The target is dihydrofolate reductase from Gammaproteobacteria.

Target sequence: MEIILIAAIGENGEMGHNNELLWHLPGDLPRFKQLTMGSPIIMGRKTFDSIGRALPGRLNIVLTENSEWQADGVTVANSIHAALELANEADTGRAFVIGGGQIYKLFLAYATKLELTEVYDTPVADTYFPLFSSNDFVEVQREKIIDKEPAFDYVTYQRV

Starting minibinder sequence: GLKELKKLILNLSSGKLFSAEEYKERAEWAKERGRDKIAELFASVYKAFKDDPSLREKVKKLAQ

Predicted complex (target, then binder):
């Protein structure tokens, strides 16, 4: 099963501030939907609360230690391995980790691929994408989107 | 000095204070991405905290 971290990051790894996204990138949400549709998505509770609902057409897995937490359309996991097991049972061949920062950090060791929107910006942020090494992940594709402000690239990294 | 180190941290990470080892890791990450000047700035913070571990707490107090 492929385990894919999907995120938008600034030049220094910036992702969010005060539980809000840093950018409204034209085409990024449609691309996110296109990539994730039909696959399990794994997120933390704060990310679920920020989205405000289960995303249609995908198995929504929320990782939380709070055994009493639940929400409509959500499958709760109490551990990384429980989340991965639930995703694997969907038998779709891949799962997407969609945040937040702590969840990316937890799942990075299991990730087989990173799908990053790399934004040419260094905004104020309190949430950062976990660091990864070229010893672990290699860039295999980059699509430059230079006609937008801010400019950004869609970049794929593959675990070596 | 201390105020200059705080200003450097604000420019690199918007006032977020990483561990000394994380500044080293961020320097390496920036270098791998071809951002040599940024990598040197991250490495400078790492070296400052490594050479005088009390500086991290002093910067933390100034950052509120």

All structures and binding effects described here are computed predictions, not measurements.

## Design 1: E32R and I38R

The binder's Glu32, on helix 2, hydrogen-bonds to target Ser134, while its Ile38, on helix 3, grazes target Asn12. Changing both to arginine is predicted to impair binding, so the start remains the running best. No reliable pose emerges, though reversing the charge at position 32 may disrupt the Ser134 bonds.

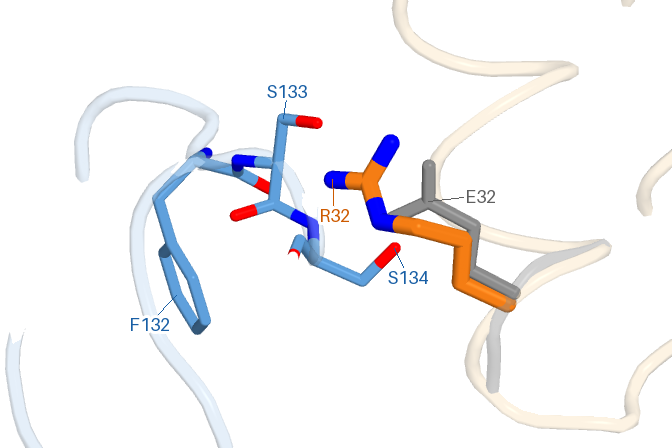
E32R laid onto the earlier pose, with the old side chain gray, the new one orange, and target Phe132, Ser133 and Ser134 blue. These views use one predicted model apiece and draw its polar contacts as dashes; the text counts only contacts that most of the models share.

## Design 2: S13M and R33T

Binder Ser13, on helix 1, makes a backbone hydrogen bond to target Tyr128. Binder Arg33, on helix 2, forms a salt bridge with target Glu118 and a hydrogen bond with Tyr157. With methionine and threonine in their places, the design ranks lower. Its placement is uncertain, but a short, neutral threonine could not keep that salt bridge.

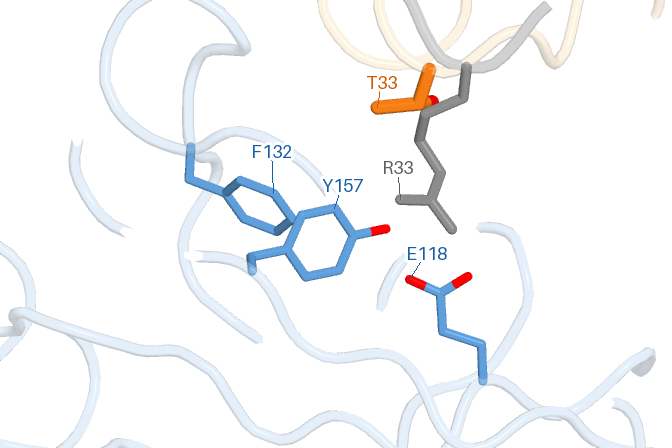
R33T beside target Glu118, Phe132 and Tyr157.

## Design 3: W29E and R35N

On binder helix 2, Trp29 rests against target Asn12, Leu131 and Phe132. In the following loop, Arg35 pairs with target Glu11 and hydrogen-bonds to Asn12. Predicted binding is far weaker with glutamate and asparagine here. The complex is poorly defined, plausibly because a hydrophobic contact and a charge pair disappear together.

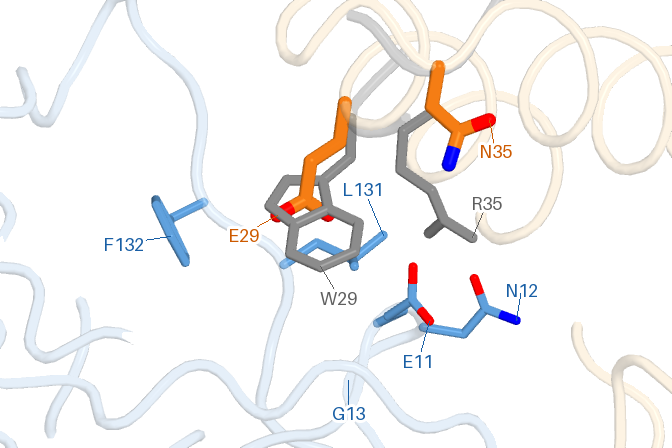
W29E and R35N overlaid on the earlier pose, near target Glu11, Asn12, Leu131 and Phe132.

## Design 4: S14G and R26A

Two binder side chains are trimmed: Ser14, in a loop against target Val124, and Arg26, which reaches from helix 2 to bond with the backbone of target Asn12 and lie against Leu131. The design ranks far lower, without a dependable pose. Alanine presumably cannot span arginine's two contacts, although the glycine may also contribute.

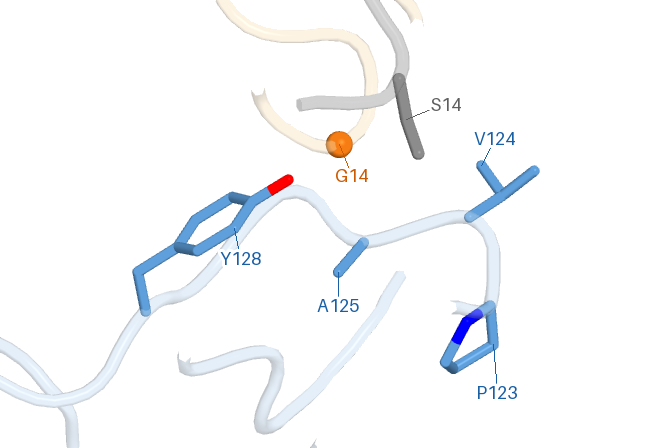
S14G on the earlier pose, with target Pro123, Val124, Ala125 and Tyr128.

## Design 5: E25W and W29N

Binder Glu25, which skims target Leu131 from helix 2, becomes tryptophan, and Trp29, seated on target Asn12, Leu131 and Phe132, becomes asparagine. This is predicted to impair binding greatly. No clear pose results, suggesting that a ring one helical turn earlier cannot replace the one at position 29.

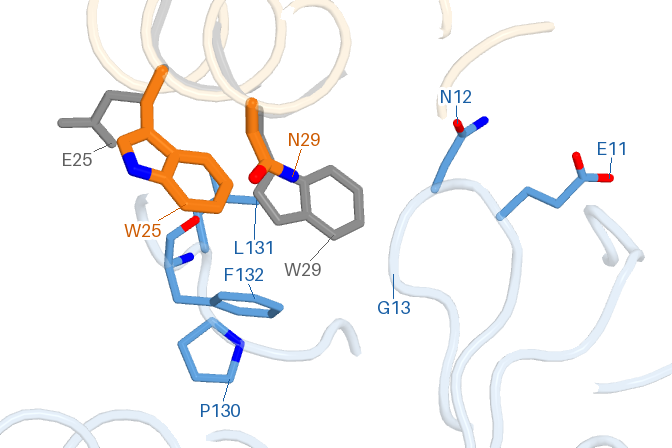
W29N and E25W superposed on the earlier pose, near target Asn12, Pro130, Leu131 and Phe132.

## Design 6: E25D and E32V

Binder Glu25, at the edge of target Leu131, shortens to aspartate, and Glu32 gives up its hydrogen bonds to target Ser134 by becoming valine. The design ranks higher, and both changes enter the running best.

Asp25 remains marginal, whereas Val32 nestles against target Phe132, Ser133 and Ser134. That packing makes valine the likelier contributor, though neither change is tested alone. The interface also shifts: binder Trp29 adds target Ile9 and Gly13, and binder Ser14 bonds to the backbone of target Thr122. Binder Ser13 and Phe18 lose their bond and packing, respectively, with target Tyr128, and binder Lys16 loses its bond to target Asp126.

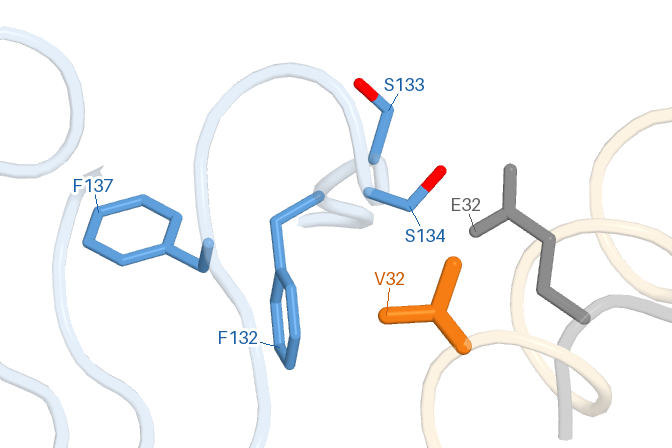
E32V beside target Phe132, Ser133, Ser134 and Phe137.

## Design 7: K16E and W29M

Glutamate replaces the binder's loop residue Lys16, which leans on target Tyr128. Methionine replaces Trp29, now covering target Ile9, Asn12, Gly13, Leu131 and Phe132. Predicted binding is far weaker than for the running best, and the pose is unresolved. Methionine is hydrophobic but may lack the flat shape needed here; the charge reversal at position 16 could also hurt.

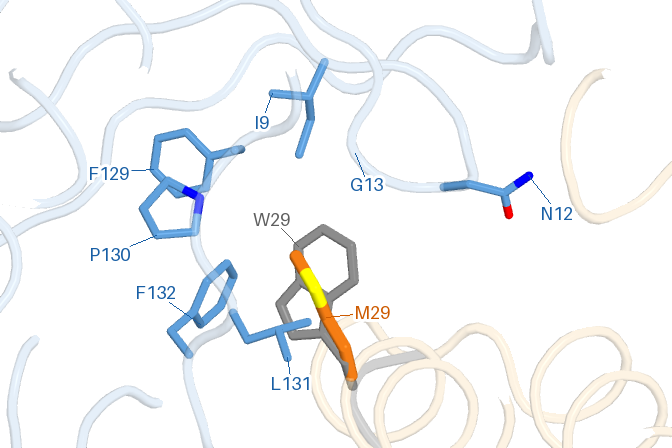
W29M among target Ile9, Asn12, Gly13, Leu131 and Phe132.

## Design 8: R26A and I38L

Binder Arg26, bridging target Asn12 and Leu131, becomes alanine, while Ile38, just within reach of target Glu11, becomes leucine. The pair ranks far lower and cannot be placed reliably. Since the leucine change is conservative and peripheral, losing arginine is the more probable cause.

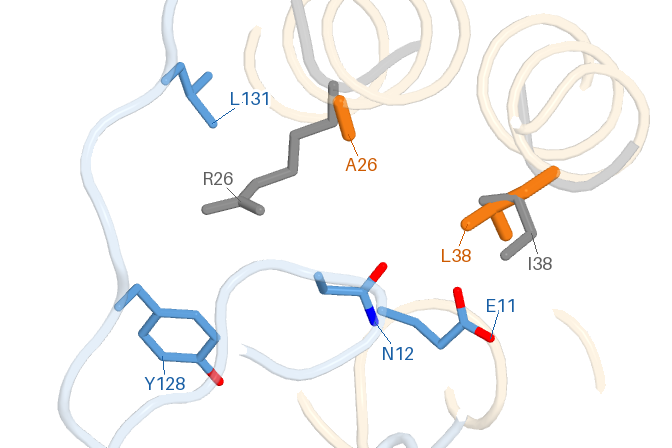
R26A and I38L on the earlier pose, with target Glu11, Asn12, Tyr128 and Leu131.

## Design 9: W29Q and V32K

Binder Trp29 and Val32 share target Phe132, the first also covering Leu131 and the second Ser133 and Ser134. Changing them to glutamine and lysine is predicted to impair binding severely. There is no trustworthy pose, but polar groups are probably a poor cover for the target's leucine and phenylalanine.

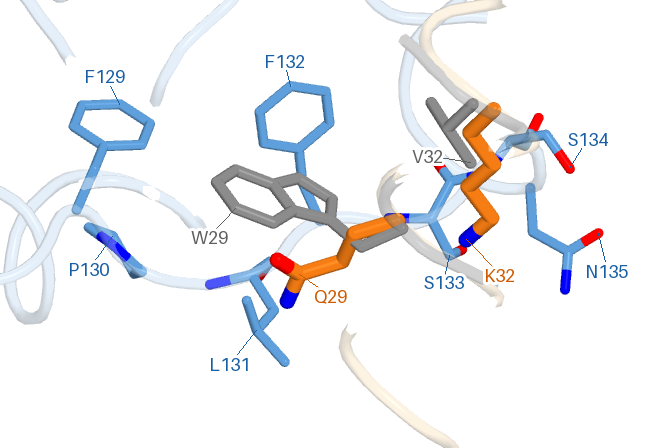
W29Q and V32K laid onto the earlier pose, along target Leu131, Phe132, Ser133 and Ser134.

## Design 10: R26T and R33K

Threonine replaces binder Arg26, the partner of target Asn12 and Leu131. Lysine replaces binder Arg33, which now contacts target Phe132 and makes backbone-mediated hydrogen bonds with Glu11 and Arg142. The design ranks far lower, with no settled pose. Lysine keeps the charge but not arginine's flat, multiply bonding tip, and the short threonine could itself explain the drop.

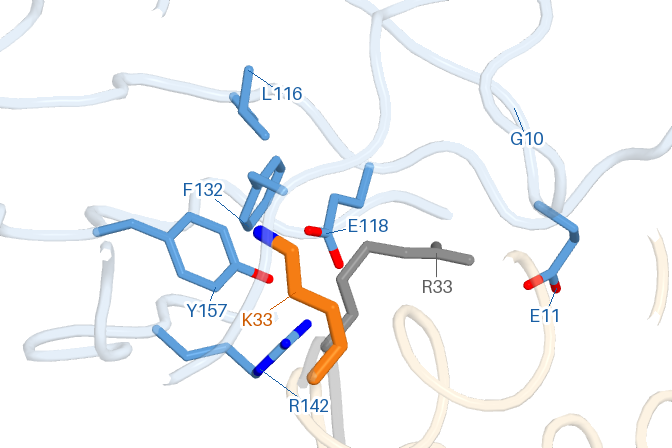
R33K overlaid on the earlier pose, near target Glu11, Glu118, Phe132, Arg142 and Tyr157.

## Design 11: W29F and F42N

Binder Trp29, spread over target Ile9, Asn12, Gly13, Leu131 and Phe132, becomes phenylalanine. On helix 3, Phe42, which presses against target Asn12, becomes asparagine. Predicted binding is far stronger, making this the running best.

Phe29 retains target Gly13, Leu131 and Phe132, Asn42 has no persistent contact, and binder Arg33 gains packing against target Tyr157. The smaller ring may seat helix 2 better, or removing Phe42 may relieve crowding at target Asn12. The contacts alone do not explain so large a gain.

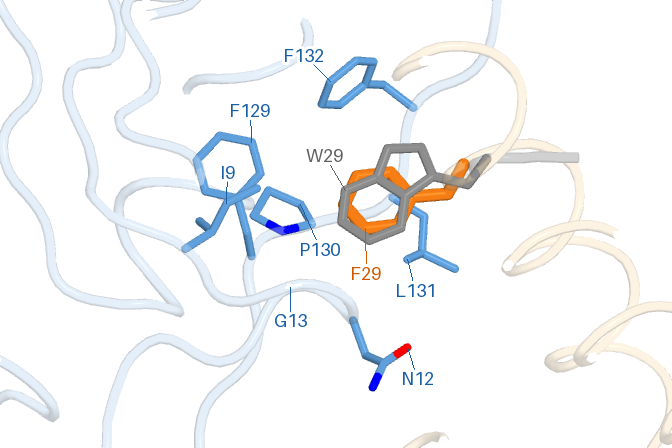
W29F with target Ile9, Asn12, Gly13, Leu131 and Phe132.

## Design 12: S13Y and R26F

Aromatic rings replace binder Ser13, which lightly brushes target Asn12 and Tyr128, and Arg26, which still joins target Asn12 to Leu131. The result ranks far lower and lacks a convincing pose. Phenylalanine might pack against leucine, but its side chain cannot donate arginine's hydrogen bond, and the tyrosine may add crowding.

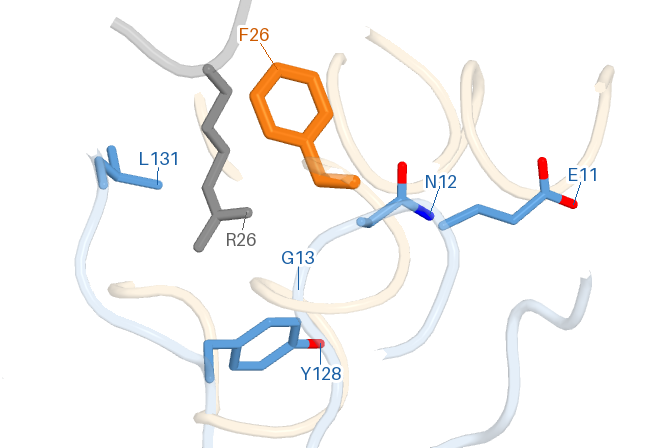
R26F on the earlier pose, facing target Asn12, Tyr128 and Leu131.

## Design 13: N11H and R33W

Binder Asn11, on helix 1 at the fringe of target Asn12 and Thr122, becomes histidine. Binder Arg33, engaging target Glu11, Phe132, Arg142 and Tyr157, becomes tryptophan. Predicted binding is much weaker, and the arrangement is uncertain. A rigid indole probably fits poorly where a flexible, positive side chain reaches toward the target's glutamates.

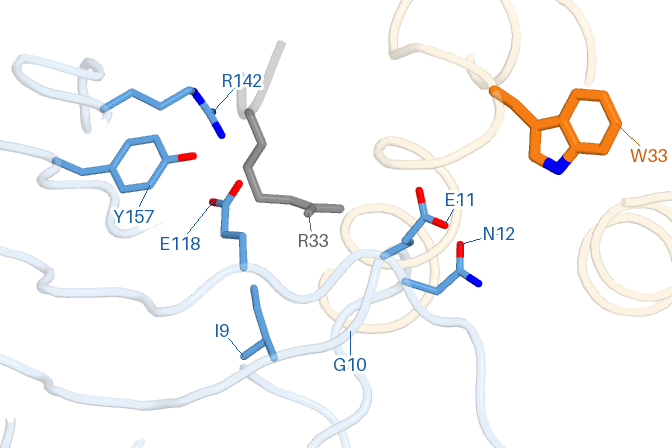
R33W superposed on the earlier pose, among target Glu11, Glu118, Arg142 and Tyr157.

## Design 14: S14G and N42M

Binder Ser14, bonded to the backbone of target Thr122 and Pro123 and touching Val124, becomes glycine. Binder Asn42, without a stable target partner, becomes methionine. Together they are predicted to improve binding, and both join the running best.

Gly14 only skims target Asn12 and Thr122 through Val124, and Met42 just reaches Asn12. Meanwhile, binder Phe29 gains packing with target Asn12, and binder Arg33 with target Glu118. The benefit may be indirect, with a more flexible loop letting helix 2 settle. The result also points toward R26A as the problem in design 4, although the background differs.

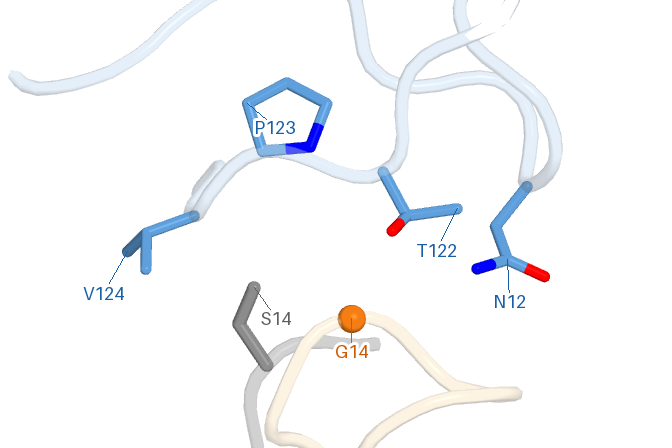
S14G beside target Asn12, Thr122, Pro123 and Val124.

## Design 15: G14S and K16M

Binder Gly14, loosely touching the target's Thr122 loop, returns to serine, and Lys16, against target Tyr128, becomes methionine. The design ranks lower. Ser14 hydrogen-bonds to target Asn12 and Glu14 and contacts Thr122, but Met16 hardly reaches target Tyr128. The new bonds apparently do not offset the lost packing or loop freedom.

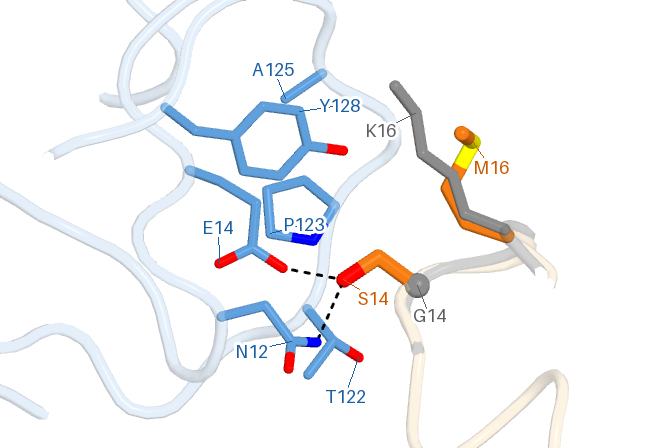
G14S and K16M near target Asn12, Glu14, Thr122 and Tyr128.

## Design 16: R26F and R35H

Phenylalanine replaces binder Arg26 at target Asn12 and Leu131, and histidine replaces binder Arg35, which pairs with target Glu11 and lies along Tyr120. Predicted binding is far weaker, with no well-defined complex. The likely cost is a hydrogen bond plus a salt bridge, since histidine is shorter and mostly neutral.

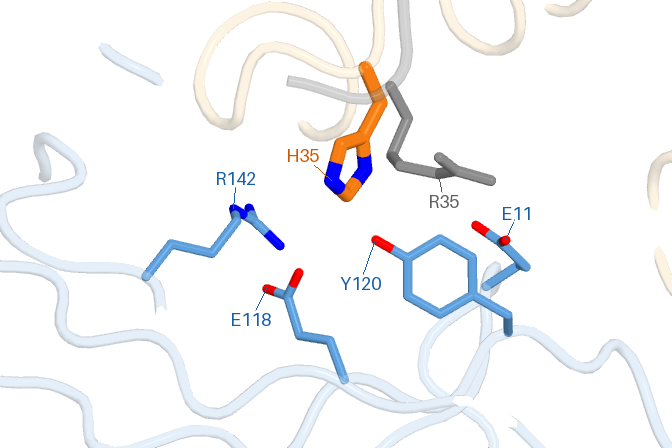
R35H laid onto the earlier pose, with target Glu11, Glu118, Tyr120 and Arg142.

## Design 17: V32K and M42F

Binder Val32, lying against target Phe132 through Ser134, becomes lysine, and Met42, grazing target Asn12, reverts to phenylalanine. This ranks far lower and gives no reliable pose. Either change could be responsible: positive residues at 32 accompany losses in designs 1 and 9, and removing Phe42 accompanies the gain in design 11.

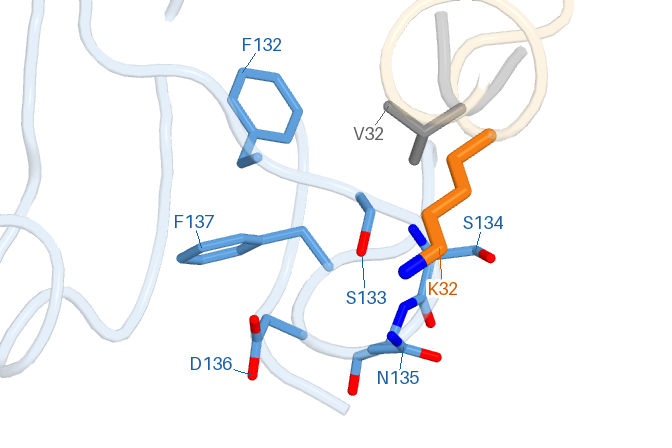
V32K on the earlier pose, beside target Phe132 through Phe137.

## Design 18: K16A and R26A

Alanines replace binder Lys16, which rests on target Tyr128, and Arg26, which holds target Asn12 and Leu131. The changes are predicted to impair binding greatly. Ala16 has no lasting contact, and Ala26 loses the hydrogen bond and scarcely meets target Leu131. Binder Arg33 leaves target Phe132 and gains a salt bridge with Glu11, which seemingly cannot compensate for the two truncations.

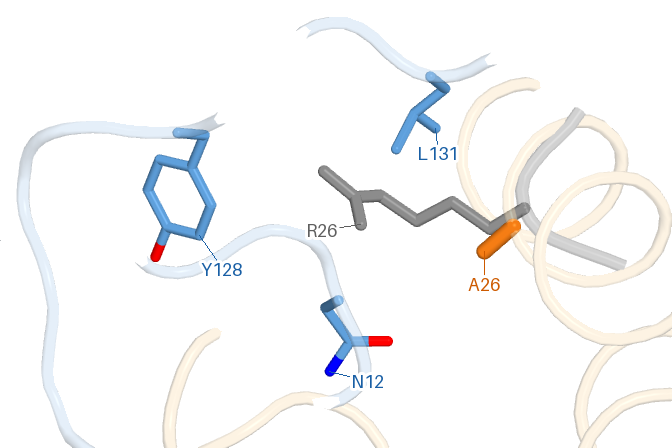
R26A with target Asn12, Tyr128 and Leu131.

## Design 19: K16A and F29Q

Binder Lys16, on target Tyr128, becomes alanine, while Phe29, covering target Asn12, Gly13, Leu131 and Phe132, becomes glutamine. Predicted binding is far weaker.

Ala16 disengages, while Gln29 keeps target Leu131 and Phe132 and bonds to the latter's backbone. Binder Arg26 slips off target Leu131, and binder Arg33 trades target Tyr157 for Ile9, Gly10 and a salt bridge with Glu118. Polar bonds seem a poor substitute for the ring, though K16A may share the blame.

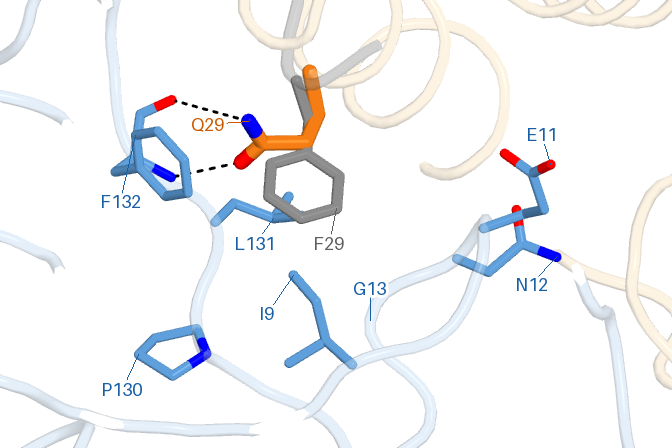
F29Q among target Asn12, Gly13, Leu131 and Phe132.

## What the predictions favor

Design 14 is the overall best and ranks far higher than the start, carrying S14G, E25D, W29F, E32V and F42M.

Its sequence: GLKELKKLILNLSGGKLFSAEEYKDRAEFAKVRGRDKIAELMASVYKAFKDDPSLREKVKKLAQ

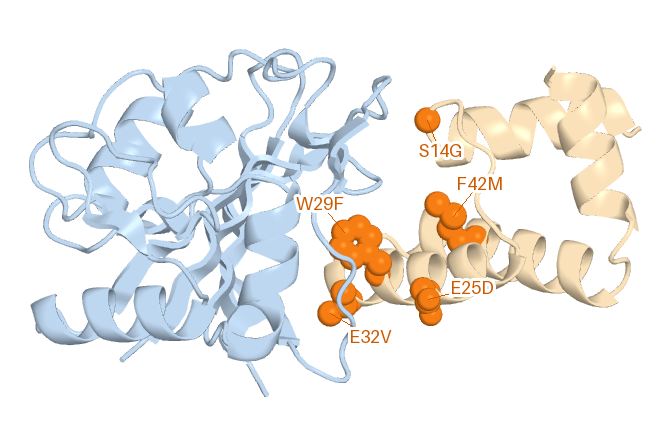
The whole final complex, with the target pale blue, the binder pale orange and side chains that differ from the start as orange spheres.

Because the changes come in pairs, individual preferences are inferences. The predictions favor an interface carried by binder helix 2. Position 26 suits arginine, which both bonds to the backbone of target Asn12 and packs against Leu131. Position 29 suits an aromatic ring, phenylalanine in the best design, over target Gly13, Leu131 and Phe132. Position 32 suits a compact hydrophobic residue against target Phe132 through Ser134, and position 33 an arginine among target Glu11, Glu118 and Tyr157.

Around that helix, the favored binder keeps Arg35 paired with target Glu11, Lys16 against target Tyr128, Ile38 against target Glu11, and the Leu12 backbone bonded to target Asn12. Glycine at 14 and methionine at 42 do well together despite little direct contact.

The predictions argue against replacing the binder's interface arginines or Lys16, putting a nonaromatic residue at 29 or a positive charge at 32, and possibly restoring a bulky ring at 42. They also caution against trading packing for new hydrogen bonds, which can accompany weaker predicted binding.